# Designing a minibinder against a CinA family protein

Target, a CinA family protein from a Chloroflexota bacterium: MPEQRELVSLAADLLGVLKHGRRRLAVAESCTGGLVGHLLTEVPGSSDVFVGGAITYDDHLKQQIGVEEKLLEEDGAVSSAVAEAMAAGIRKRSGASLAIGVTGIAGPNGGSEAKPVGLTYVAVADENGVVSEEHIWQADRSTNKQLSAQAALRLALKRVRETSV

Starting binder: LPPGLKAQTVRFIYRPANDDDDDDDGIVVVEIVVVNEDGEELSREFEFEYRGARGRRRVREEVRREQRELVREALQ

Co-folded model of the target and the binder:
């Protein structure tokens, strides 16, 4: 289970690297309900980097940030394709250079055999493309959301470090 | 999560063939990591060409096949 202090430190690392590179960050969140944005805004000076984002909890809101209806129908809202589209969509709408997308099933309900409780996709989009990760968390609802936010921030930090000079 | 696993992670790294949004073609690198309950980590990396949304779906289907194989190895 990640501690709050550890999550805020991770957010600070990400914001620091982005600030040095003069880059801006946006987020599109579903299952995390705004937790990623919250962790980012816990860092003093976050407004220099963090643009904002959207909590696209239902499919209609995902469409409004550019997730295609066909993608939602064919792959489902909890899929790598939708997480990637959420990140790309909020990046485009916000003008940020980097964006995070998160969709998943925090539980305790909503899972299936094909898409179990804990299934989460995190994605990061930038000018070079998109990366995403699939995870299956095995904790309670609150901890699954925290693990999802941690994975999203870690993936973003990894992406920025790999593409920075 | 299959019985006997501690963790599994799939990472997709998309490199589009061009910047226009008319063609969703490119290369995807996929990294699969599984950790069994003994703490042993097995991983595989693949590269696929994809064309459009149906191509991306085919990649995910192939990834599921590879993931099942890696899980099987991890549980032996």
């Amino acid at each position: 289970m990640p501690e709050q202090r550890e999550l805020v430190s991770l957010a600070a690392d990400l914001l620091g690297v982005l600030k040095h590179g003069r880059r801006r960050l946006a987020v599109a969140e579903s299952c995390t309900g705004g937790l990623v944005g919250h962790l980012l805004t816990e860092v003093p000076g976050s407004s220099d980097v963090f643009v904002g984002g959207a909590i696209t909890y239902d499919d209609h809101l995902k469409q409004q940030i550019g997730v295609e209806e066909k993608l939602l129908e064919e792959d489902g809202a909890v899929s790598s394709a939708v997480a990637e589209a959420m990140a790309a969509g909020i990046r485009k709408r916000s003008g940020a250079s980097l964006a995070i997308g998160v969709t998943g099933i925090a539980g305790p309900n909503g899972g299936s055999e094909a898409k179990p409780v804990g299934l989460t996709y995190v994605a990061v989009a930038d000018e070079n493309g998109v990366v995403s990760e699939e995870h299956i968390w095995q904790a309670d609802r609150s901890t699954n959301k925290q693990l999802s936010a941690q994975a999203a921030l870690r993936l973003a930090l990894k992406r920025v470090r790999e593409t920075s000079v | 999560l299959p019985p006997g696993l501690k963790a599994q992670t799939v990472r997709f790294i998309y490199r589009p063939a061009n910047d226009d949004d008319d063609d969703d073609d490119g290369i995807v690198v996929v990294e699969i990591v599984v950790v069994n309950e003994d703490g042993e980590e097995l991983s595989r990396e693949f590269e696929f060409e994809y064309r459009g949304a149906r191509g991306r779906r085919r990649v995910r289907e192939e990834v599921r096949r590879e993931q099942r194989e890696l899980v099987r190895e991890a549980l032996q």

All structures and effects described here are a model's predictions, plausible but untested by experiment.

## The paired strands and the binder helix

Step 1 made the substitution F12I. Binder Phe12 lay against target Ser80 and hydrogen-bonded backbone to backbone with target Ser132. Predicted binding was greatly reduced, and the complex could not be placed reliably. Isoleucine, branched close to the backbone, may fit this site less well than a flat ring.

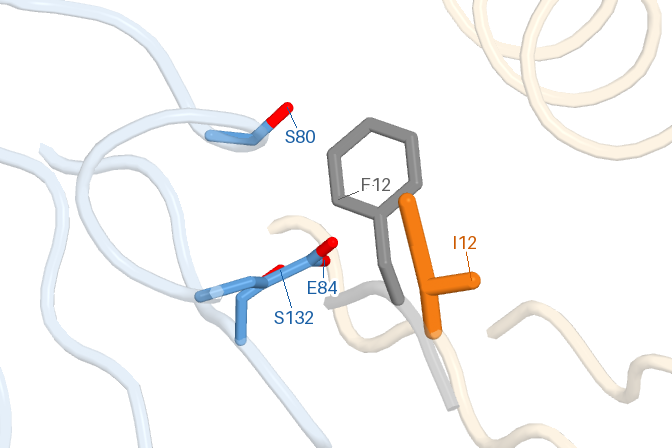
F12I beside target Ser80, Glu84 and Ser132, with the old side chain gray, the new one orange and target residues blue. In every panel, a dashed line is a polar contact in that particular model; a bond that most other predictions lack is treated as absent in the text.

Step 2 combined L1E/R64K/Q67M. Binder Leu1 touched target Gln138, Arg64 bonded to target Tyr121 and Glu134, and Gln67 grazed that same glutamate. Predicted binding was sharply reduced. No dependable arrangement emerged, and no single substitution could be blamed.

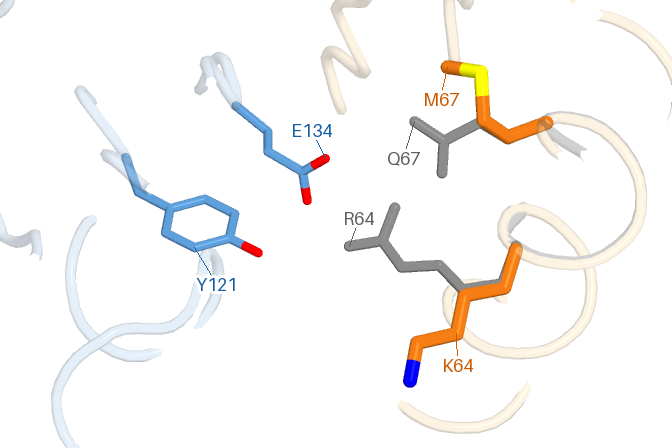
R64K/Q67M, overlaid on the earlier design's pose, near target Tyr121 and Glu134.

In step 3, R11M replaced a binder arginine that formed a salt bridge with target Glu133 but also pressed against positively charged target Lys158. The result was a large reduction in predicted binding, with the binder's position uncertain. The salt bridge may have outweighed the repulsion in this baseline.

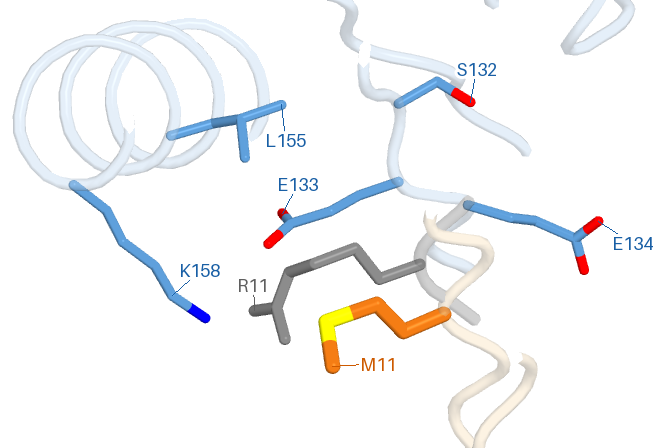
R11M among target Glu133, Leu155 and Lys158.

Step 4, R11E/R56N, removed the binder's salt bridges to target Glu133 and Glu84, respectively. Predicted binding was again much reduced, leaving no credible complex. A glutamate at position 11 might complement target Lys158, but could also repel Glu133.

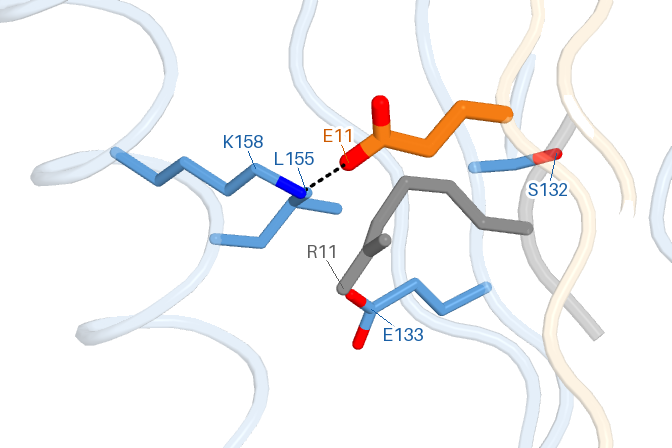
R11E near target Glu133 and Lys158.

Step 5, R57W/R60K/R64K, changed binder helix arginines paired with target Glu74, Asp75 and Glu134, respectively. Predicted binding was heavily reduced, and the docking became unreliable. Tryptophan has no charge, and lysine offers less reach and fewer hydrogen bonds than arginine, so the group probably matched these acids poorly.

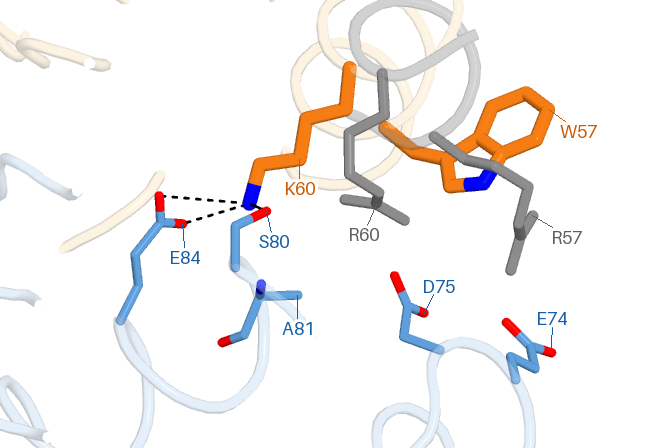
R57W/R60K facing target Glu74, Asp75 and Glu84.

In step 6, Q67K replaced the binder glutamine that only brushed target Glu134. Predicted binding was improved, and this became the baseline. Lys67 formed a salt bridge with that glutamate, the likely source of the gain, while binder Arg64 let go of target Glu134 and Tyr121. Binder Leu1 also reached target Ile136.

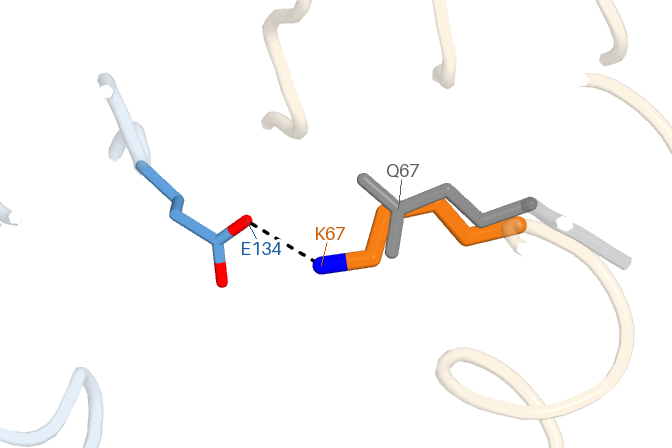
Q67K beside target Glu134.

## The middle of the strand and target Glu134

Step 7 tried R11A/K67R, changing the binder's salt-bridge partners for target Glu133 and Glu134. Predicted binding was far lower, with no trustworthy placement. Alanine could not replace the arginine's contacts, although K67R may have contributed too.

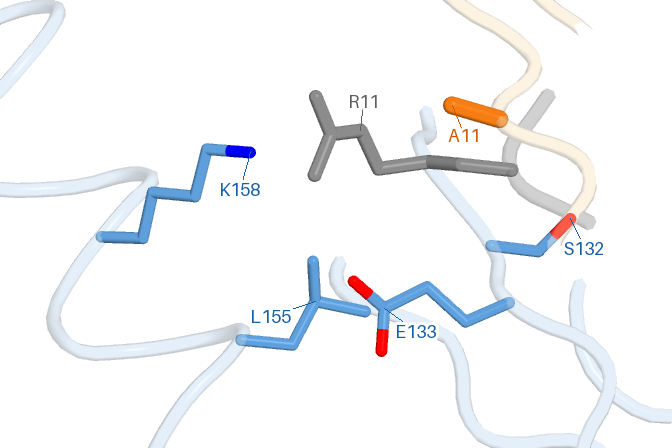
R11A near target Glu133 and Lys158.

Step 8 was T9N/V10E. Binder Thr9 rested on target His135, while Val10 lay against target Glu134 and paired with its backbone. A steep reduction in predicted binding followed, and the complex was left unresolved. Both substitutions removed residues that favor strands, and the new glutamate may have repelled target Glu134.

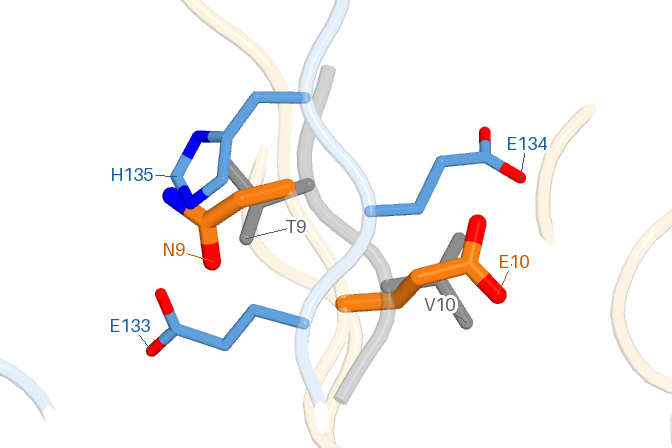
T9N/V10E opposite target Glu133, Glu134 and His135.

Step 9, I13F/K67R, altered the binder's contact with target Val131 and its salt bridge to target Glu134. Predicted binding was greatly reduced, and the model found no convincing fit. K67R was shared with step 7, but was never tested alone.

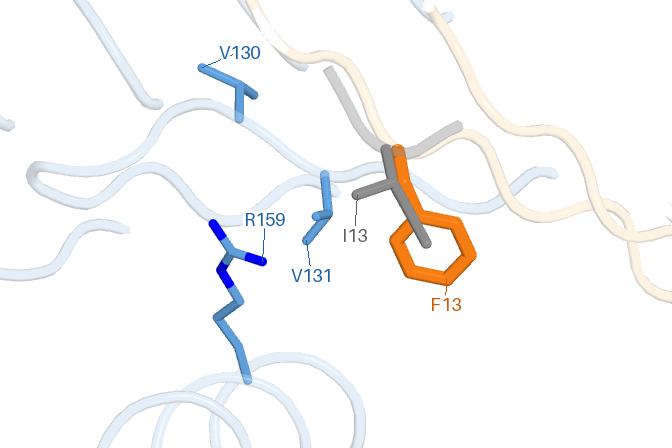
I13F near target Val130, Val131 and Arg159.

## Around target Glu84 and along the strand

Step 10 introduced Y14W/A53R. Binder Tyr14 lay against target Glu84 and Val130, pairing with the latter's backbone; Ala53 had no lasting target contact. Predicted binding was improved, and both substitutions entered the baseline. Trp14 kept the tyrosine's contacts and added a hydrogen bond to target Glu84, plausibly through its ring NH. Binder Arg53 met target Lys70 despite their like charges, and Thr9 drew away from target His135. The tryptophan offered the easier explanation, but its effect was not isolated.

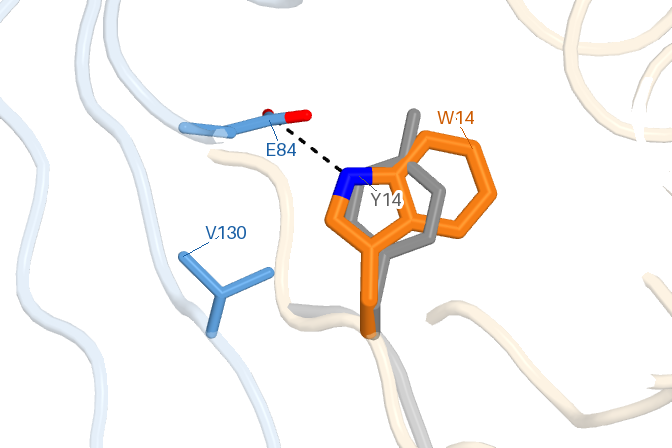
Y14W against target Glu84 and Val130.

Step 11 combined Q8I/I13D/R60Y. Binder Gln8 hydrogen-bonded to target Glu134 and touched Ile136, and binder Ile13 rested on target Val131. Binder Arg60 by now contacted target Ser80 and Ala81 and formed a salt bridge with Glu84. Predicted binding was essentially unchanged, so the baseline stayed. Asp13 added a salt bridge to target Arg159, but Ile8 made only glancing contact, Tyr60 held target Glu84 by a hydrogen bond instead, and Trp14 lost its packing on target Val130. Gains and losses may have cancelled.

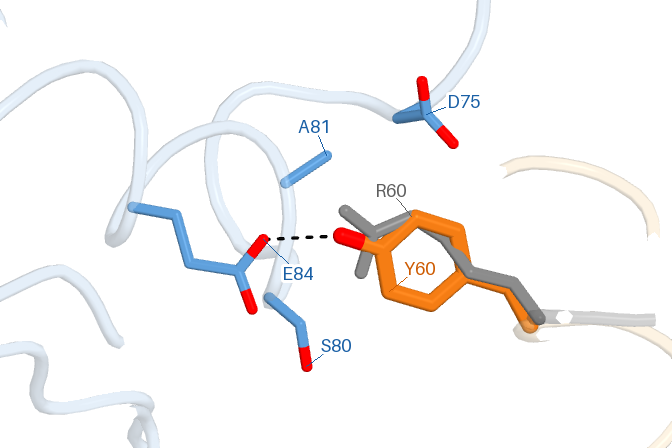
R60Y among target Asp75, Ser80, Ala81 and Glu84.

In step 12, K67H replaced the binder lysine paired with target Glu134. Predicted binding was reduced. His67 scarcely reached the glutamate, and binder Leu1 left target Ile136. Shorter and mostly uncharged, histidine was probably unable to sustain the salt bridge.

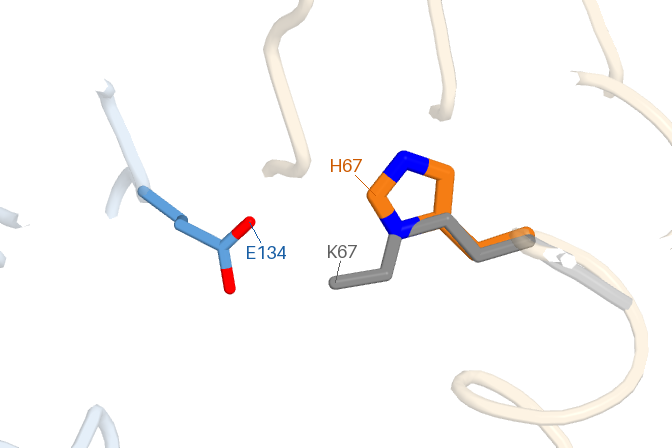
K67H beside target Glu134.

Step 13, T9V, changed a binder threonine that only skimmed target Glu134 and His135. This left predicted binding about the same and was not kept. Val9 settled against target His135, and the like-charge approaches at binder Arg11 and Arg53 disappeared, evidently to little effect. Valine and threonine are similar in shape, which may explain the tolerance.

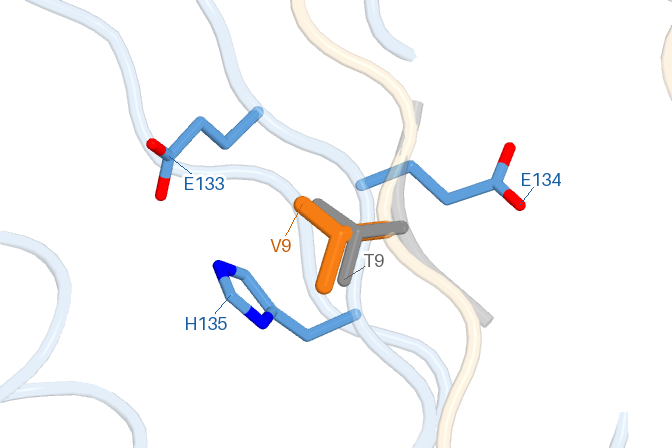
T9V opposite target Glu133, Glu134 and His135.

Step 14 made I13F/W14D/R15A. Binder Ile13 touched target Val131, Trp14 engaged target Glu84 and Val130, and Arg15 grazed target Asn128. Predicted binding was strongly reduced. Phe13 still touched target Val131, but Asp14 lost the tryptophan's packing and hydrogen bonds, and Ala15 made no stable contact. Target Glu84 switched its salt bridge from binder Arg60 to Arg56. Trading a large ring for a small acid beside that glutamate was a likely cause, though not a proven one.

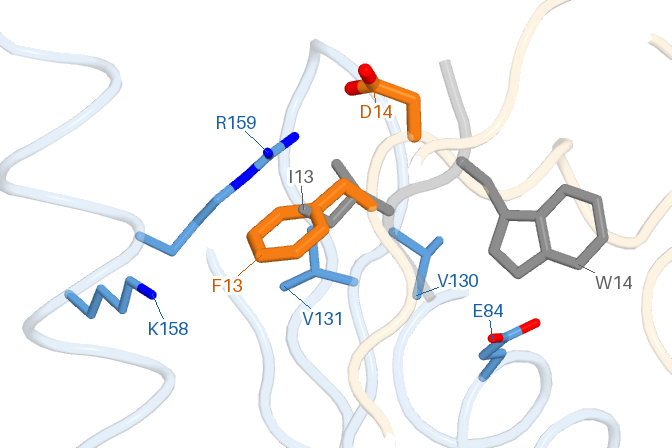
I13F/W14D near target Glu84, Val130, Val131 and Arg159.

Step 15 was R11T/F12H/I13D. Binder Arg11 paired with target Glu133 close to Lys158, binder Phe12 contacted target Ser80 and Ser132, and binder Ile13 lay on target Val131. Predicted binding was improved, and all three were carried forward. Thr11 touched target Glu133 without the salt bridge or the nearby repulsion. His12 kept the backbone bond to target Ser132 but left Ser80, while Asp13 held target Val131 and gained a salt bridge to Arg159.

Arg11 was therefore replaceable in this context, perhaps because threonine suits a strand and Asp13 supplied another charge pair. Since I13D had also appeared in the neutral step 11, the credit belonged to the combination.

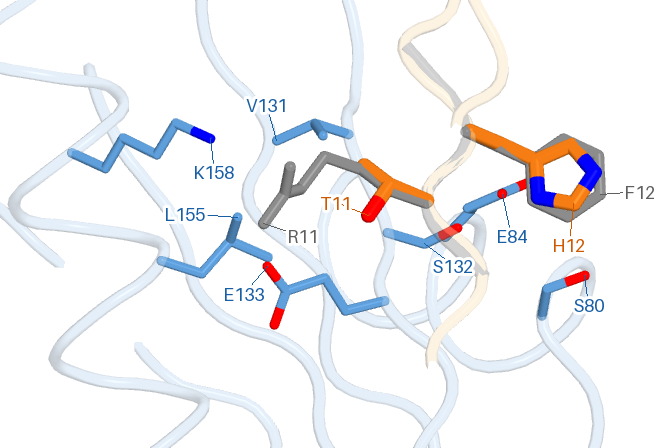
R11T/F12H near target Ser80, Ser132, Glu133 and Lys158.

In step 16, V10N replaced the binder valine that lay on target Glu134 and paired with its backbone. Predicted binding was drastically reduced, and no reliable complex formed. Asparagine favors strands less than valine, so the backbone pairing may have weakened, as it may have in step 8.

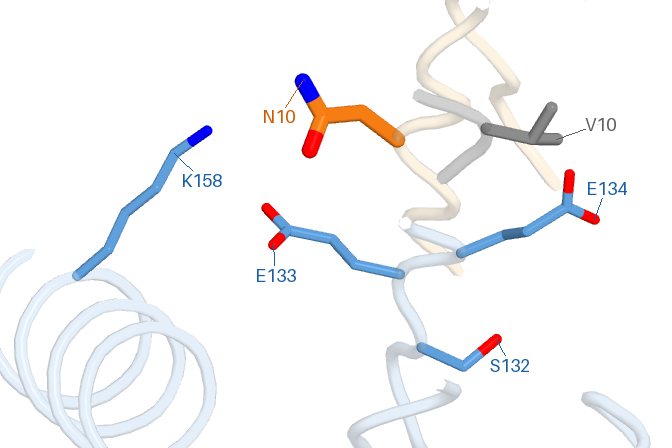
V10N, overlaid on the earlier design's pose, near target Glu133 and Glu134.

## The whole interface

The best design came from step 15 and carried R11T/F12H/I13D/Y14W/A53R/Q67K. Its predicted binding was greatly improved over the start, and its interface was modelled with confidence.

Final binder: LPPGLKAQTVTHDWRPANDDDDDDDGIVVVEIVVVNEDGEELSREFEFEYRGRRGRRRVREEVRREKRELVREALQ

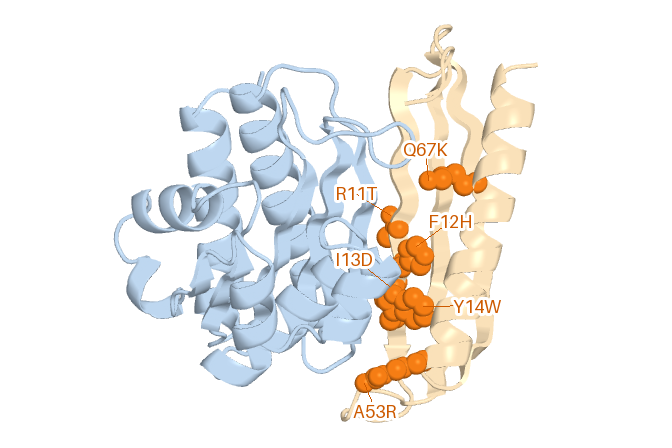
The final complex, with the target pale blue, the binder pale orange and side chains that differ from the start as orange spheres.

The predictions favored a binder strand whose positions 10, 12 and 14 paired with the backbone of target Glu134, Ser132 and Val130. They favored valine at 10, a flat ring at 12, and a large aromatic at 14 able to hydrogen-bond to target Glu84. Thr11 and Asp13, introduced together with His12, suited the face bearing target Glu133 and Arg159.

On the binder helix, the favored side chains were long and positive: Arg53 met target Glu68, Arg57 met Glu74 and Asp75, Arg60 met Glu84, and Lys67 met Glu134. Of these, only the lysine's benefit was isolated.

The predictions argued against asparagine at binder position 10, isoleucine at 12, histidine at 67, and replacing Arg11 with methionine alone. Less certainly, because other substitutions came with them, they also disfavored acids at 10 or 14, phenylalanine at 13, arginine at 67, and exchanging several helix arginines at once.